# Shaping a nanobody against a bacterial DUF302 protein

A surface that mixes greasy and polar groups poses two problems: a binder must cover the hydrocarbon while finding partners for the polar atoms it shields from water. Our target, a bacterial DUF302 domain-containing protein, offers such a surface across its helices and strands.

Target sequence: MASSFYTVESKLSAADAAKRLQEAVLKEKYGVIDVLNLKQIMAGKGVTYDDEAIVVSVCEPNYARKFLTLENTVASCLPCRISVTSRRGKTYISLPLPSAMFGLFSNGELAKAGAETEAALKRMVDAAKA

Starting nanobody (VHH): EVQLLESGGGLVQPGGSLRLSCAASGRTFSILETGWFRQAPGKGREFVATISNNGYQIYYGDSVKGRFTISRDNSKNTAYLQMNSLRAEDTAVYYCAANLIVHLRPLRPSDVDYWGQGTQVTVSS

Structure prediction before any mutation:
Amino acid sequence: MASSFYTVESKLSAADAAKRLQEAVLKEKYGVIDVLNLKQIMAGKGVTYDDEAIVVSVCEPNYARKFLTLENTVASCLPCRISVTSRRGKTYISLPLPSAMFGLFSNGELAKAGAETEAALKRMVDAAKA
Amino acid sequence: EVQLLESGGGLVQPGGSLRLSCAASGRTFSILETGWFRQAPGKGREFVATISNNGYQIYYGDSVKGRFTISRDNSKNTAYLQMNSLRAEDTAVYYCAANLIVHLRPLRPSDVDYWGQGTQVTVSS
């Protein structure tokens, strides 16, 4: 079974990997729509989480329009959310692959269109490894 | 490119309050991290506050924690700095700052992509 995620270990701290990831997103002419620090958000609500959990939301607007044109309800899965997390002192960057995630919609044209973005998304993730 | 225009500076007595505004134009404001720095005479630019593009991550400089509040209104393309319990030491030119990268930490001047022109705040009897 093909993996639904592209996951790599980074040698950087989670904060530094998230910064490098955002730089790579801009280099690929994608936009960074949102950056969430889930640890900080939970702490602000009184919930302690001891590892890092950062979500970088990325979007290319022409592809977003293409996806929404093919399947309007895909909006619930947009933008693409790349995680930068830690566990046992190691940093991981994880990309949910659009072709796999869009499979929820049982729409082959949507899944094919999603796959077109995967090479760029993987390059972004790889840039943040070191 | 982004242009930032501060307003709201002025003269205020110790213990008073001011609200600074930073109006942004050019790029979509909702993707920008924004923040404030200040520069007192003879000193470098000091980090005051930053707020992420979505408003969920906020950091303050130690000297202003509990007295200043940063906020933003993406529908108005504007960031705000509410300054309460002002002291003479808060006298400075205040600069709005904006970035394409969300840093998730207190900023350094070298992190800033775009600077405003500055607005003078004077706290004096």

Nothing here is measured in a laboratory: the structures are predicted, and each outcome reflects a computed assessment of the interface. Residues are numbered sequentially along each chain, without an antibody numbering scheme. Mutations are always in the binder, mostly described by their binding loop (CDR1, CDR2 or CDR3). The starting nanobody, which has no reliable modelled placement on the target, is our first working design.

## 1. I31Y/N54Y

Predicted engagement of the target by the I31Y/N54Y variant intensifies greatly. A defined complex appears, with Y31 in CDR1 resting on target I33. Y54 in CDR2 lies against target I33 and D34 and forms a backbone hydrogen bond with D34. The broad rings plausibly cover this stretch of strand well, although the pair does not reveal each one's share. This variant becomes the working design.

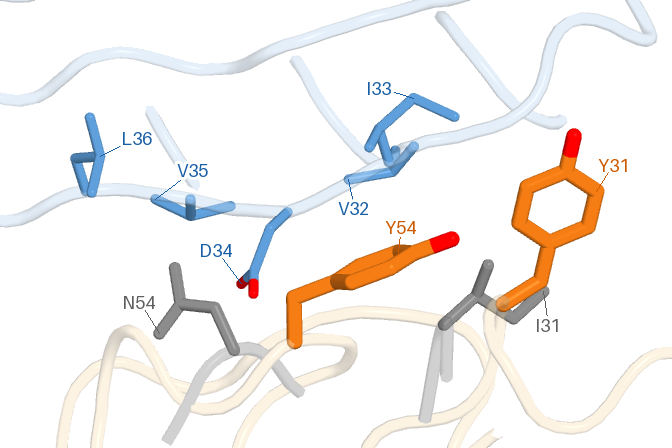
I31Y and N54Y beside target residues V32 to L36, with old side chains gray, new ones orange and target residues blue. Only one of the repeated predictions is pictured each time, with dashes for its possible hydrogen bonds; the text counts only contacts that most of the models share.

## 2. S30W

With S30W, the binder is predicted to bind much less readily. S30 in CDR1 only grazes target I33, and tryptophan leaves no dependable pose. So slight a contact does not explain the loss, though the bulky indole may disturb the loop. Serine stays.

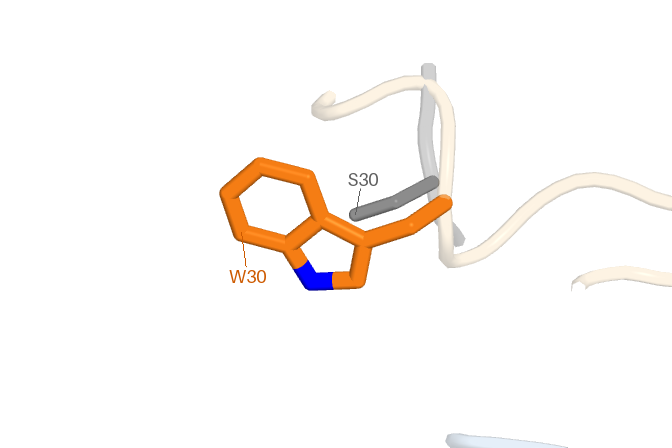
S30W, with no target residue near enough to be drawn.

## 3. Y56G/Q57Y

The Y56G/Q57Y variant's affinity is estimated to be lower than that of the working design. In CDR2, Y56 originally covers target D34 and L36, while Q57 leans on target N37 and hydrogen-bonds to target Q40.

Afterward, G56 makes backbone hydrogen bonds with target D34 and N37, and Y57 makes one with target V35 while touching N37 and Q40. Binder N53 and I58 add backbone bonds to target D34 and Q40, respectively, and binder I101 reaches target E23. These gains apparently cannot replace the lost ring and amide, and neither mutation is kept.

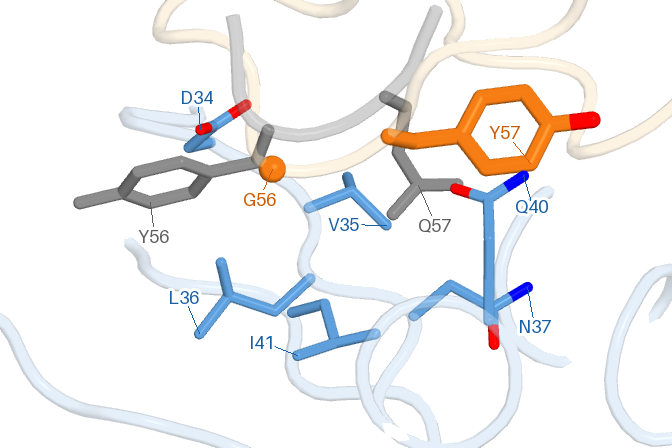
Y56G/Q57Y with target D34 to N37, Q40 and I41.

## 4. Y56W

For the Y56W variant, the computed strength of binding shrinks sharply. The tyrosine's fit over target D34 and L36 gives way to an uncertain placement of the whole binder. Tryptophan is also aromatic, but its larger ring system may not fit here. Y56 is retained.

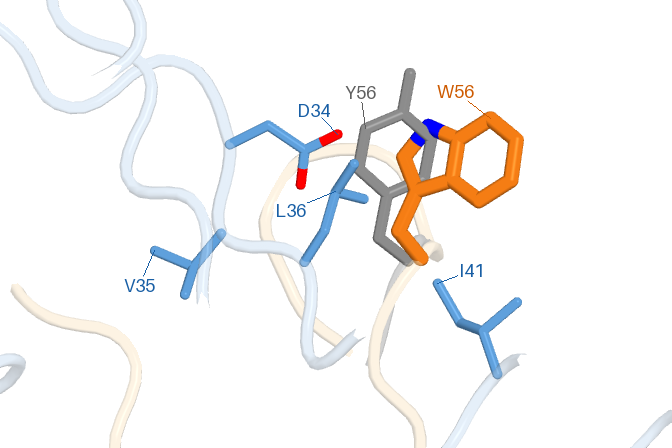
Y56W near target D34, V35, L36 and I41.

## 5. Q57Y

Modelled engagement by the Q57Y variant wanes markedly. Glutamine's amide suits the polar target residues N37 and Q40, whereas tyrosine yields no credible complex. The same tyrosine does give a pose alongside G56 in variant 3, which suggests that glycine supplies the room or flexibility it needs. Q57 remains.

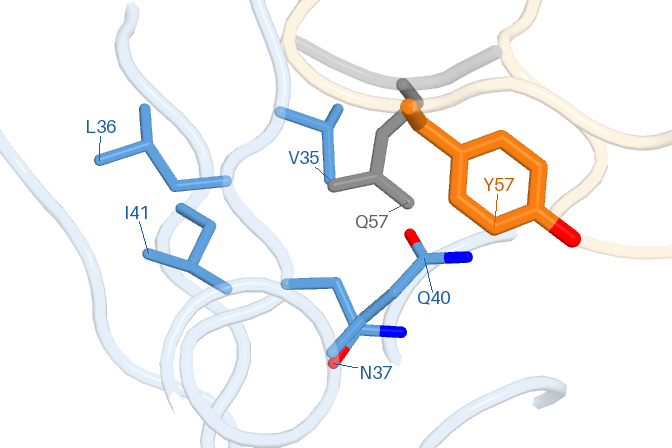
Q57Y near target V35, L36, N37, Q40 and I41.

## 6. I101L

Carrying I101L, the binder is expected to bind about as before. I101 in CDR3 lies against K19 and Q22 on a target helix. Leucine keeps both contacts and adds target E23, while binder Y54 stops packing against target D34. Either isomer can presumably rest on the hydrocarbon stems of these polar side chains. The working design keeps isoleucine.

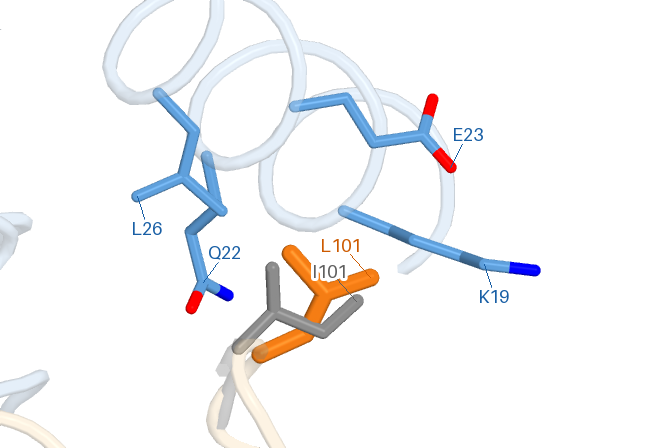
I101L against target K19, Q22, E23 and L26.

## 7. S52A

The S52A variant's estimated affinity falls far below that of the working design. S52 in CDR2 hydrogen-bonds to target D34, and with alanine the binder has no settled position. Since the mutation removes only a hydroxyl, this bond is probably an anchor of the interface. Serine is kept.

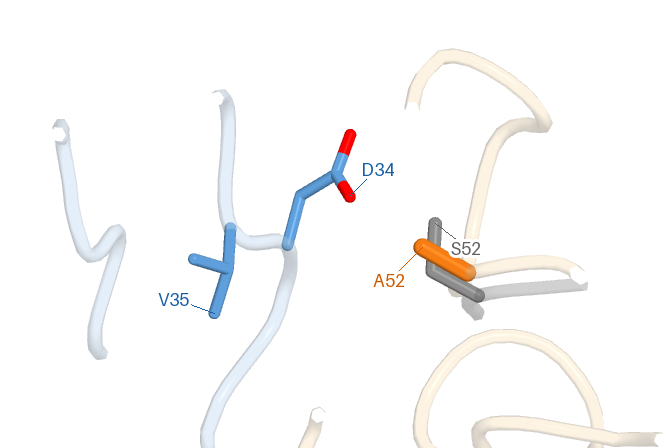
S52A beside target D34 and V35.

## 8. Y59Q/I101D

For Y59Q/I101D, predicted binding strength drops steeply. Y59 in CDR2 normally hydrogen-bonds to target Q40, and I101 touches target K19 and Q22, but the variant has no trustworthy pose. Glutamine may be too short to bridge the gap, or aspartate may be repelled by target E23 despite the nearby lysine. The effects cannot be separated, and both mutations are dropped.

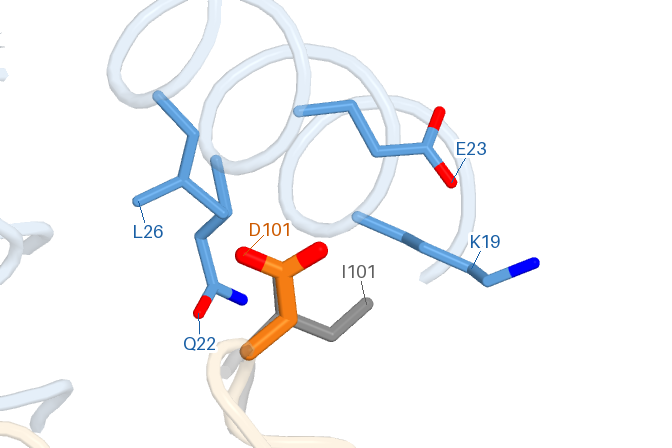
I101D near target K19, Q22, E23 and L26, with the variant laid onto the working design's pose.

## 9. Y54L/Q57E

Engagement by the Y54L/Q57E variant is predicted to weaken greatly. No convincing complex remains to preserve Y54's contacts with target I33 and D34, or Q57's with target N37 and Q40. Leucine offers less flat surface, and glutamate puts negative charge in a loop that faces an aspartate. Either could be responsible, and neither is adopted.

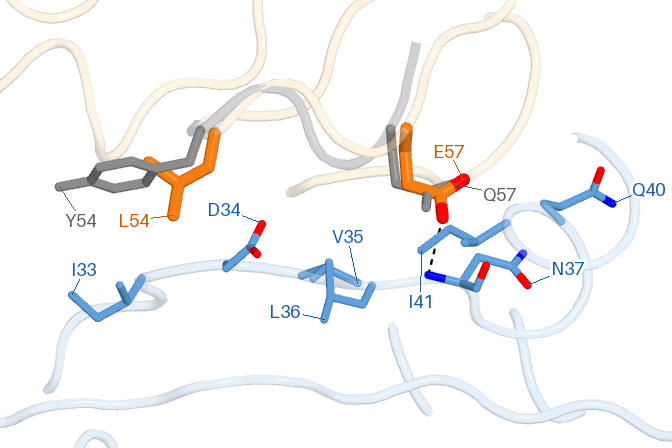
Y54L/Q57E along target I33 to N37, Q40 and I41.

## 10. Y31F/I101H

Given Y31F/I101H, the binder is computed to bind far less readily. Phenylalanine removes the hydroxyl from the ring on target I33, while histidine replaces the aliphatic group on target K19 and Q22 with a polar ring. The pose becomes unreliable, but the pair cannot tell us which change matters. Both are set aside.

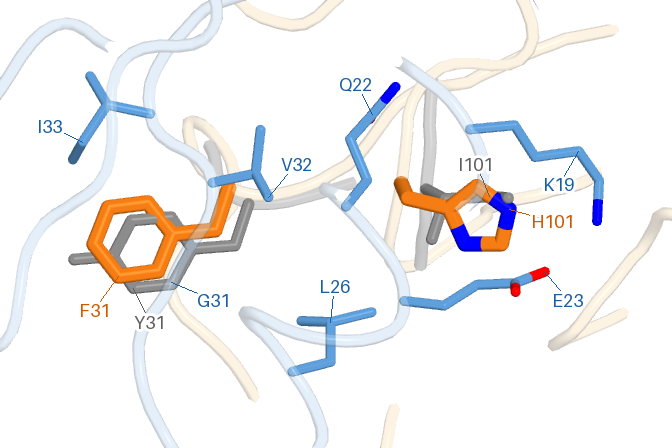
Y31F/I101H with target K19, Q22, E23, L26 and G31 to I33.

## 11. Y31I/L104F

The Y31I/L104F variant's affinity is estimated to be much lower than that of the working design. Before mutation, Y31 meets target I33, and L104 in CDR3 nestles against target V35 and I54. Afterward, the binder cannot be placed with confidence. A rigid phenyl ring might crowd that hydrophobic patch, but the change at position 31 confounds the test. Neither is carried forward.

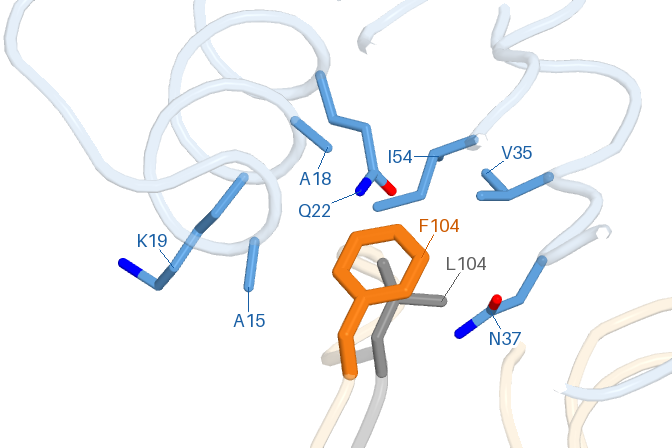
L104F among target A15, A18, K19, Q22, V35, N37 and I54.

## 12. Y31I

For Y31I alone, modelled binding strength declines severely. Restoring the original isoleucine opposite target I33 leaves no defined pose, so N54Y is insufficient by itself. Isoleucine's shorter, β-branched side chain may suit this loop poorly. This mutation could also account for variant 11, leaving L104F unjudged. Y31 stays.

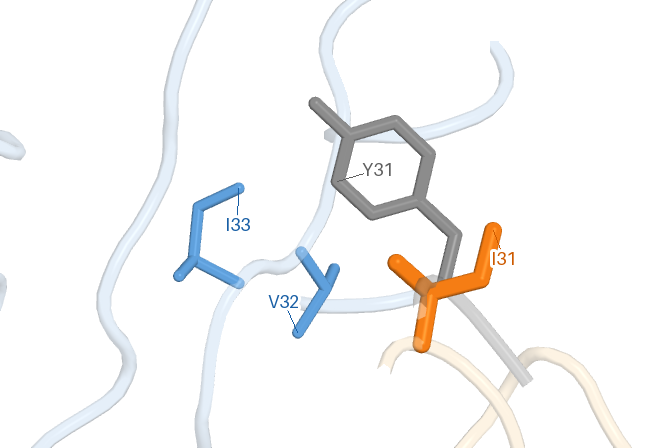
Y31I beside target V32 and I33.

## 13. L104M

Predicted engagement by the L104M variant intensifies. Methionine touches the same target residues as leucine, V35 and I54, and its flexible, unbranched chain may conform to them more closely. Elsewhere, binder I101 trades target K19 for E23, and binder Q57 no longer leans on target N37. L104M joins the working design.

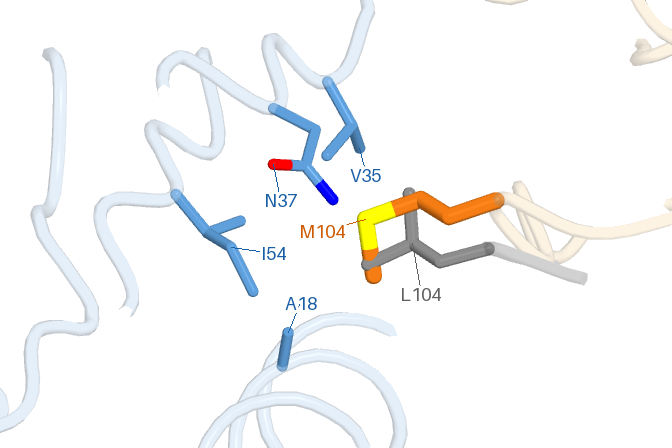
L104M among target A18, V35, N37 and I54.

## 14. Y31M

Bearing Y31M, the binder is expected to bind much as before. In the working design, Y31 now contacts target G31 and I33. Methionine merely brushes G31, and binder Y54 loses its packing on target D34. The contacts do not explain this tolerance, but with M104 present an aromatic ring appears dispensable at position 31. Tyrosine is retained.

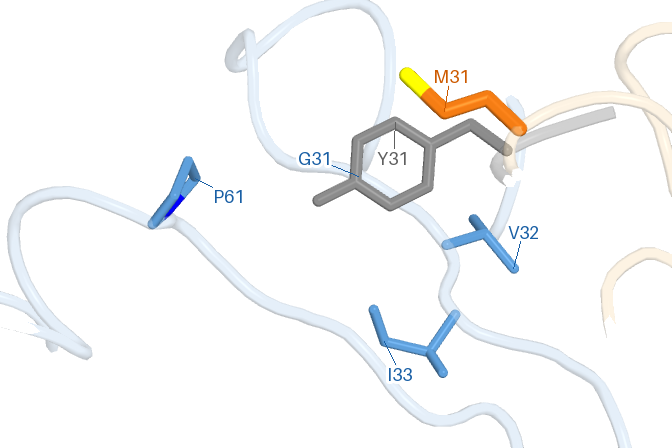
Y31M near target G31, V32, I33 and P61.

## 15. L32P

The L32P variant's affinity is estimated to be higher than that of the working design. L32 in CDR1 has no consistent target partner, whereas proline sits against target V32. Binder L100 and I101 both gain contact with target L26. Meanwhile, binder Y31 and N53 stop packing on target I33, and N53 loses its hydrogen bond to the target V32 backbone. Proline restricts the backbone and may thereby settle the loops into a better arrangement. L32P is kept.

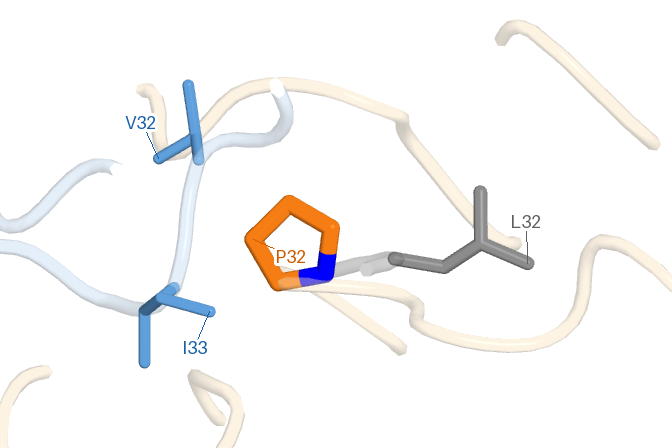
L32P beside target V32 and I33.

## The resulting design

The best design overall carries I31Y/L32P/N54Y/L104M. It is predicted to bind far better than the starting nanobody, although its modelled interface is only moderately certain.

Final sequence: EVQLLESGGGLVQPGGSLRLSCAASGRTFSYPETGWFRQAPGKGREFVATISNYGYQIYYGDSVKGRFTISRDNSKNTAYLQMNSLRAEDTAVYYCAANLIVHMRPLRPSDVDYWGQGTQVTVSS

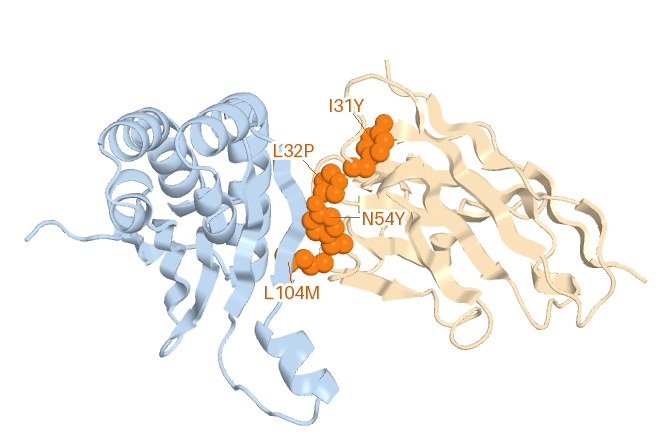
The whole final complex, with the target pale blue, the binder pale orange and side chains that differ from the start shown as orange spheres.

## What this target wants

The predictions favor a CDR2 that follows the target strand with well-placed polar groups and rings. S52 supplies a hydroxyl to target D34, while Y54 and Y56 cover target I33 to L36. N53 and Q57 hydrogen-bond to the backbone of target I33 and V35, respectively, and Y59 reaches target Q40.

In CDR3, they favor aliphatic side chains. L100 and I101 meet target L26, with I101 also on target K19 and Q22, and leucine is tolerated at 101. V102 touches target V35 and makes a backbone hydrogen bond with target Q22. Methionine is preferred to leucine at 104, against target V35 and I54. In CDR1, tyrosine or methionine serves at 31, and proline at 32 meets target V32.

The predictions disfavor tryptophan at 30 or 56, isoleucine at 31, loss of the hydroxyl at 52 and tyrosine at 57. Acidic residues at 57 or 101 and histidine at 101 are suspect, but appear only in combination with other mutations.